The target was the protease inhibitor Inh from Pseudomonas: MKKIIAALALSSTAAMAAPAPDVITRNLQAWAPLEVTLTNGTLQIITDENRVTDQIYQAVLGTGVCGSLWMNKGSWSGVKEVKVLNRHGRQGYVFEGGEADCVELGQLKGDASSAFILERTRWN

The starting binder was this nanobody, numbered sequentially rather than by an antibody scheme: EVQLQASGGGLVQPGGSLRLSCAASGILSDFLVMSWYRQAPGKQREVVATIVGNGFTLYQDSVEGRFTISRDMAKNTVYLQMNSLKPEDTAVYFCNAVPRDDVPLEYWGQGTQVTVSS

A model of the two together, with the target as the first chain:
């Protein structure tokens, strides 16, 4: 008796990273990032920095990502968090928020803006 | 301590031009970002133009093609050339700077009034 082993080819189509929203990607060109991808609600930005400091993180998040909304370049959705990482994709910060949080951030001033960001920040 | 001073505002007719200046009072040899904001009476503050430390510029949609942000790197001074001014450009204009390695995380200048009226 020949045993027919039906090999179920589990073609796990690797979920390809969705392209980041065009308005964000164009705005981020000012930072010359190495990579910008959106996967499962995570917007990942690989910077060309050896180390992402607080200042770099908040500038990329604010002016780079949220600035696309603040400058009225268009709207975007589908972002649950924003990772701002060093050139190796390992060291950086994660903002636990998306479009609605960017809109709120844009209405804040000075220390309130920094506090808003940091309250929603985790280490990568 | 770094302080920012915005200047160059004034009263102009529609279609006129103004050039705003934002100078740091201390030594700020580098920055990540410098921006111009504006706030009209009864309205929320909005970003108008931004210059990143690598020289890239970003503009709010309503001013793109009319306004130009630039920097004198030797003096850490940022300019906003405003052409083809419209009544809706009437606001107090503020400059903002985010330093690479300093505390606090950002500096704000005093405002300069721009009034565009027919």
């Amino acid at each position: 008796m020949k045993k027919i082993i039906a090999a179920l080819a589990l073609s796990s189509t690797a979920a390809m990273a969705a392209p980041a929203p065009d308005v964000i990607t164009r705005n981020l060109q000012a930072w010359a990032p190495l990579e910008v991808t959106l996967t499962n609600g995570t917007l990942q930005i690989i910077t060309d920095e050896n180390r992402v400091t607080d200042q770099i993180y908040q500038a990329v998040l604010g002016t780079g990502v949220c600035g696309s909304l603040w400058m009225n370049k268009g709207s975007w959705s589908g972002v649950k968090e924003v990772k701002v990482l060093n050139r190796h994709g390992r060291q950086g910060y994660v903002f636990e928020g998306g479009e609605a949080d960017c809109v709120e951030l844009g209405q804040l001033k000075g220390d309130a803006s920094s506090a808003f960001i940091l309250e929603r920040t985790r280490w990568n | 301590e770094v302080q920012l001073q915005a200047s160059g505002g004034g009263l102009v007719q529609p279609g006129g031009s103004l050039r705003l200046s934002c100078a740091a009072s201390g030594i700020l040899s580098d920055f990540l970002v410098m921006s111009w904001y504006r706030q009209a009476p009864g309205k929320q503050r909005e970003v108008v133009a931004t210059i990143v430390g690598n020289g890239f510029t970003l503009y709010q949609d309503s001013v793109e093609g009319r306004f130009t942000i630039s920097r004198d790197m030797a003096k850490n001074t940022v300019y906003l050339q405003m052409n083809s001014l419209k009544p809706e450009d009437t606001a107090v204009y503020f400059c903002n700077a985010v330093p690479r390695d300093d505390v606090p995380l950002e500096y704000w200048g005093q405002g300069t009034q721009v009034t565009v009226s027919s």

Every structure and every judgment about binding here came from computation, not from experiment.

Swapping the binder's Thr50 to Phe left its predicted hold on the target looser than that of the starting design, which served as the first reference. Thr50, in CDR2, had rested against the target's Thr63. The variant could not be placed with confidence, so its contacts were unknown, but a phenyl ring may have been too bulky for a spot that fitted threonine. Thr50 stayed.

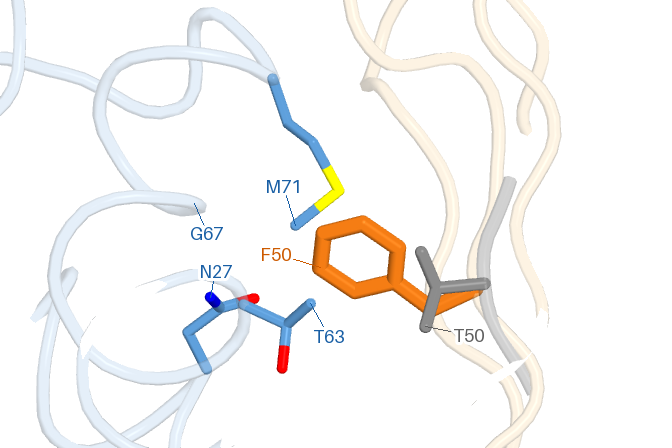
Thr50 to Phe, with the old side chain in gray, the new one in orange, and target residues Asn27, Thr63, Gly67 and Met71 in blue. Only one of the repeated predictions is pictured each time, with dashes for its possible hydrogen bonds; the description keeps to bonds found in a majority of the models.

The next step paired Leu58 to Gln with Arg100 to His, and the result was predicted to bind more loosely than the reference. Leu58, in CDR2, had lain against the target's Asn27, Ala30 and Met71, while Arg100, in CDR3, had formed a salt bridge with its Glu49. No reliable pose emerged. Glutamine is more polar than leucine and histidine is mostly uncharged, so either swap could have done harm. Neither was kept.

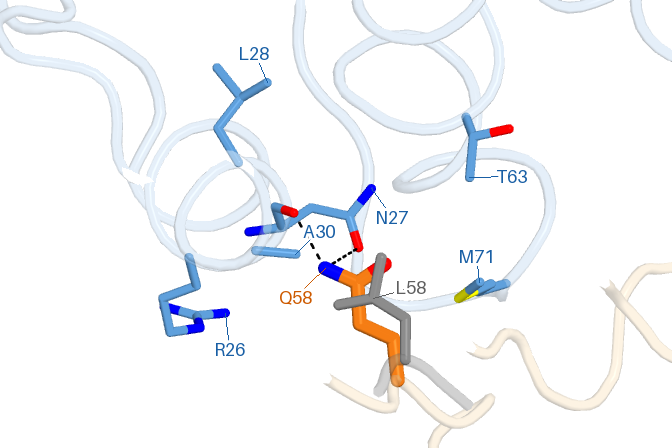
Leu58 to Gln, with target residues including Asn27, Ala30 and Met71.

Checked in silico, Leu32 to Arg together with Asp101 to Gln looked like a large downgrade. Leu32, in CDR1, had nestled against Gln55, Ile56 and Ala59 on a target helix, whereas Asp101, in CDR3, had only grazed Gln55. The variant's position was uncertain. Placing a charge on that largely nonpolar patch was plausibly costly, although the pairing prevented assigning blame. Both swaps were dropped.

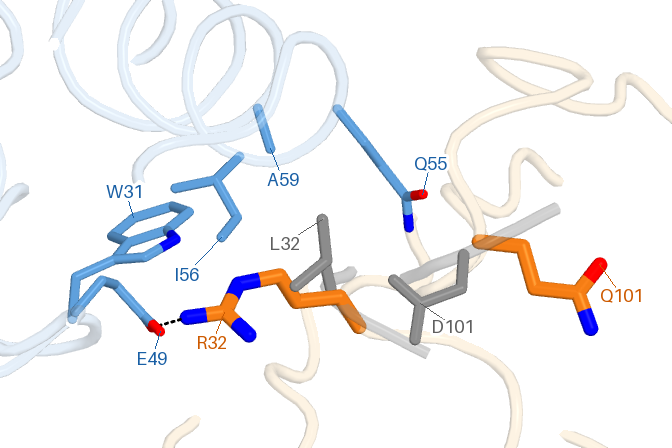
Leu32 to Arg and Asp101 to Gln, with target residues Trp31, Glu49, Gln55, Ile56 and Ala59.

With Val52 to Asn, in CDR2, the binder's modelled hold was about unchanged. Valine had touched the target's Trp31; asparagine instead leaned on its Ala30 and hydrogen-bonded to that residue's backbone. The pose also shifted: among other changes, the binder's Gln39 gained a hydrogen bond to the backbone of target Gly106, and its Leu32 lost touch with target Gln55. Gains and losses apparently balanced, and Val52 remained.

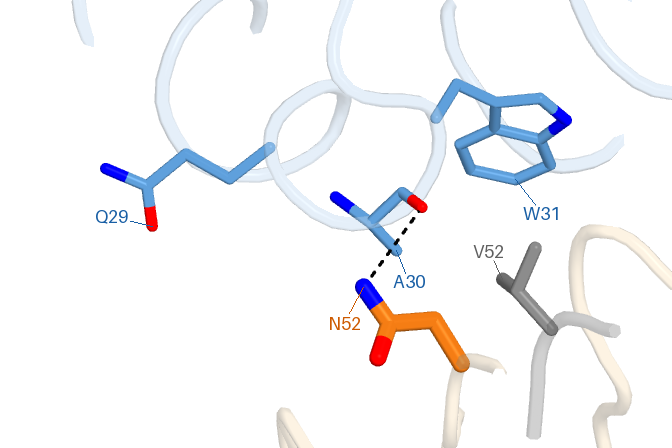
Val52 to Asn, with target residues Gln29, Ala30 and Trp31.

The thing to know about Arg100 to Val was that it greatly weakened the predicted interaction. A short, uncharged side chain could not reproduce arginine's salt bridge to the target's Glu49, and no dependable pose was found. Together with the earlier histidine variant, this suggested that arginine's charge or reach mattered here. The reference kept it.

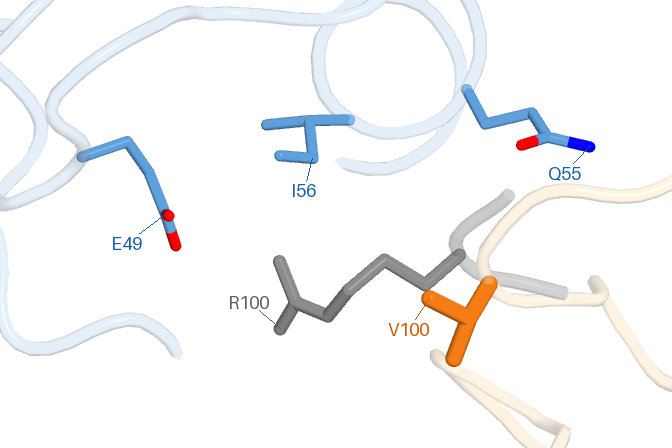
Arg100 to Val, with target residues Glu49, Gln55 and Ile56.

Relative to the reference, Pro104 to Ser seemed to favor complex formation in the model. This CDR3 proline had made no consistent contact, whereas the serine used its backbone to hydrogen-bond with the target's Gln55. Replacing proline frees a backbone NH and lets the chain turn more easily, either of which might have helped the loop engage. This variant became the reference.

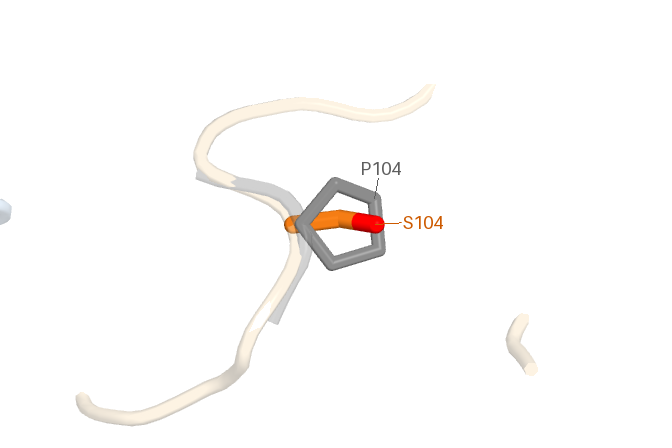
Pro104 to Ser, with no target residue close enough to be drawn.

Asp30 to Arg, in the binder's CDR1, left the predicted hold far looser than that of the new reference. Asp30 had had no lasting contact with the target, and the variant could not be positioned reliably, so contacts did not explain the result. Reversing the charge may have disturbed the loop or its electrostatic surroundings. The swap was discarded.

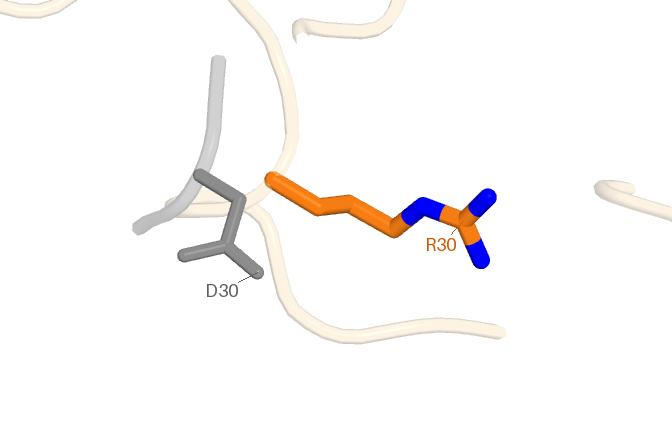
Asp30 to Arg, with no target residue near enough to appear.

Phe56 to Asn was evaluated next, and gave a binder predicted to be tighter than the reference. The CDR2 phenylalanine had lain across the target's Gln29 and Ala30. Asparagine gave up Gln29 but stayed against Ala30 and added a hydrogen bond to its backbone. A small amide probably suited that accessible backbone better than a ring did. Asn56 joined Ser104 in the reference.

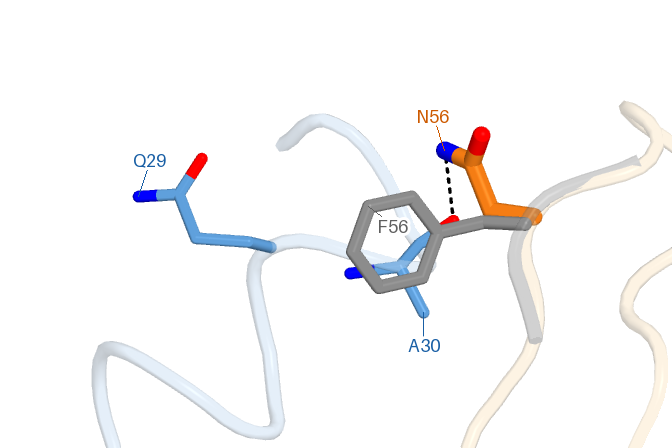
Phe56 to Asn, with target residues Gln29 and Ala30.

When computed, Val98 to Ile looked like a wash. The CDR3 valine had just brushed the target's Ala59, and the longer isoleucine settled against it. Elsewhere, the binder's Gln60 lost a hydrogen bond to the backbone of target Trp70, perhaps cancelling the benefit of closer packing. Val98 was retained.

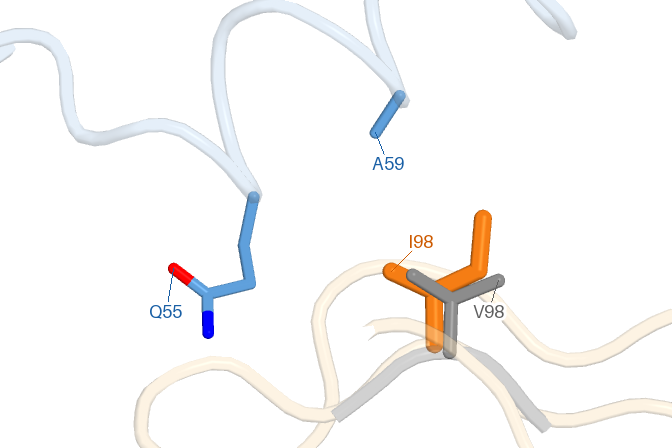
Val98 to Ile, with target residues Gln55 and Ala59.

With Val52 to Phe, the binder's predicted hold loosened sharply. In this reference, valine had fitted against the target's Ala30 and Trp31, while the variant gave no trustworthy pose. Since the similarly sized asparagine had been tolerated earlier, bulk was the likelier problem than any change in polarity. The reference stood.

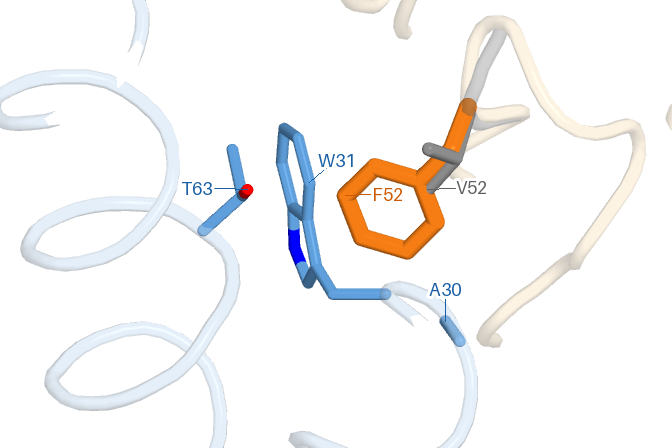
Val52 to Phe laid onto the earlier design's pose, with target residues Ala30, Trp31 and Thr63.

The main point about Asp101 to Glu was that it weakened the computed interaction by a wide margin. Where aspartate had scarcely reached the target's Gln55, glutamate bonded to it through its own backbone. However, the binder's Asp102 lost its backbone hydrogen bond to Gln55, and its Gln44 parted from target Gln107. The longer side chain may have unsettled CDR3, though these exchanges hardly accounted for so large a drop. Asp101 stayed.

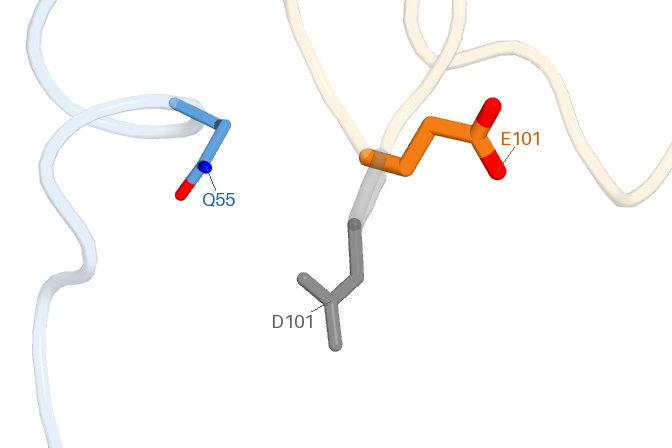
Asp101 to Glu, with target residue Gln55.

Against the reference, Val52 to Thr combined with Tyr59 to Phe was predicted to disfavor complex formation. Threonine kept valine's contacts with the target's Ala30 and Trp31 and added a hydrogen bond to the Ala30 backbone. The binder's Asn54 lost its own bond to that backbone, hinting at competition, and its Gln44 left target Gln107. Position 59, also in CDR2, kept its backbone hydrogen bond to target Lys73. The two effects could not be separated, and neither swap was carried forward.

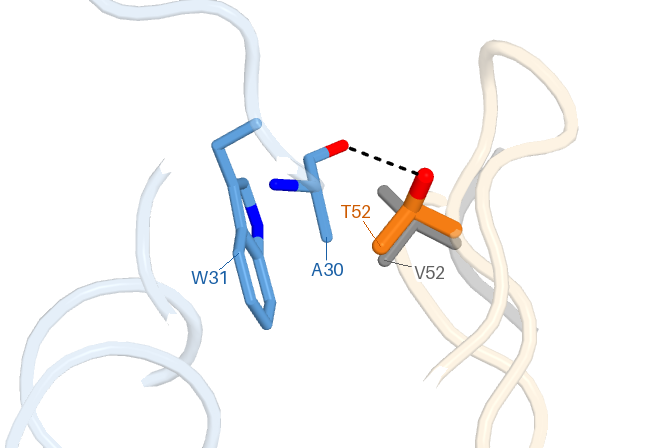
Val52 to Thr, with target residues Ala30 and Trp31.

Gly53 to Ser together with Asp102 to Asn left the modelled hold tighter than the reference's. Position 53, in CDR2, made no persistent target contact before or after. In CDR3, Asn102 lay against the target's Gln55, and the backbone hydrogen bond to Gln55 passed from binder position 102 to Asp101. The binder's Leu105 also gained contact with target Asp111. Removing a charge may have let CDR3 settle, or serine may have steadied CDR2, but neither was tested alone. Both entered the reference.

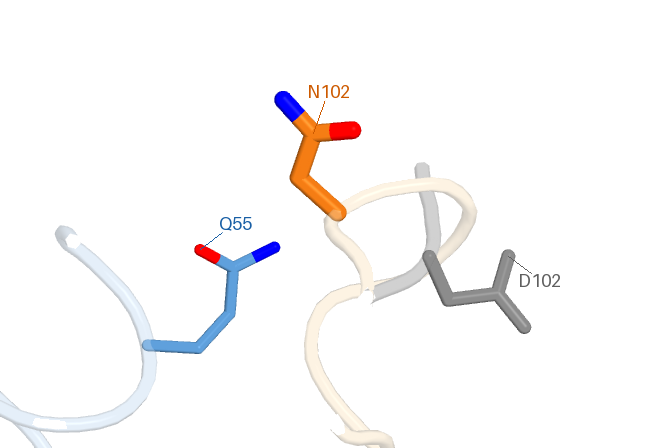
Asp102 to Asn, with target residue Gln55.

The next swap evaluated was Glu106 to Asp, and the resulting binder was expected to be far looser than the reference. This CDR3 glutamate had rested on the target's Gly110 and hydrogen-bonded to its backbone. Aspartate made only glancing contact, and the binder's Val33 also lost touch with target Thr63. The charge was the same, so the shorter reach was the likely cause. Glu106 was kept.

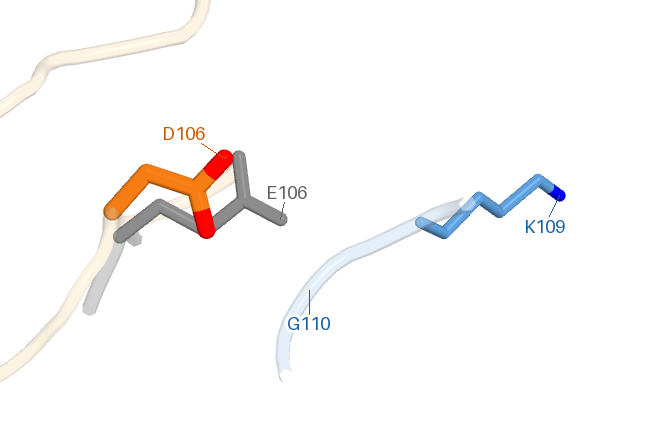
Glu106 to Asp, with target residues Lys109 and Gly110.

The thing to know about Asn54 to Phe with Asp101 to His was that the pair greatly weakened the predicted interaction. In CDR2, phenylalanine traded asparagine's hydrogen bond to the backbone of target Ala30 for contact with target Trp31. His101 kept the backbone bond to target Gln55. The binder's Val52 gained contact with Ala30 and its Asn102 a backbone bond to Gln55, but its Leu105 lost target Asp111. Losing either Asn54 or Asp101 could have been responsible, and both swaps were rejected.

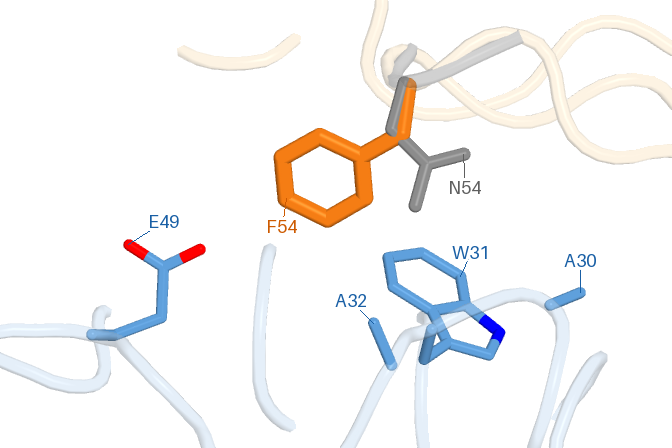
Asn54 to Phe, with target residues Ala30, Trp31, Ala32 and Glu49.

The best design overall carried Gly53 to Ser, Phe56 to Asn, Asp102 to Asn and Pro104 to Ser. Its interface was modelled with confidence, and it was predicted to bind far better than the start.

Its sequence was: EVQLQASGGGLVQPGGSLRLSCAASGILSDFLVMSWYRQAPGKQREVVATIVSNGNTLYQDSVEGRFTISRDMAKNTVYLQMNSLKPEDTAVYFCNAVPRDNVSLEYWGQGTQVTVSS

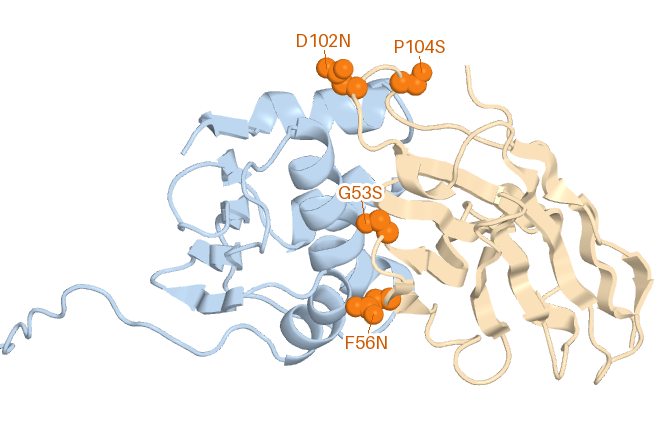
The whole final complex, with the target in pale blue, the binder in pale orange and the side chains that differ from the start as orange spheres.

For this target, the predictions favored modestly sized side chains facing its Ala30, Trp31 and Thr63. The binder's Asn54 and Asn56 supplied amides for the Ala30 backbone, while its Val33, Val52 and Leu58 provided nonpolar packing. Around the target's Gln55, they favored a nonpolar Leu32 and a CDR3 with Arg100, Asp101 and Ser104, plus Asn102 when accompanied by Ser53. Arg100's salt bridge was not among the final contacts, so its role there was less certain. At the target's Gly110, they favored the full length of the binder's Glu106.

The binder's Val47 and its residues 59 to 61 and 64 also met the target from Trp70 to Lys73, and its Arg45 and Trp108 lay against target Lys109, although none was varied alone. The changes the predictions argued against were phenylalanine at binder positions 50 and 52, arginine at 30, valine at 100, a longer acid at 101 and a shorter one at 106. Arginine at 32, phenylalanine at 54 and glutamine at 58 were also suspect, but only on the evidence of paired swaps.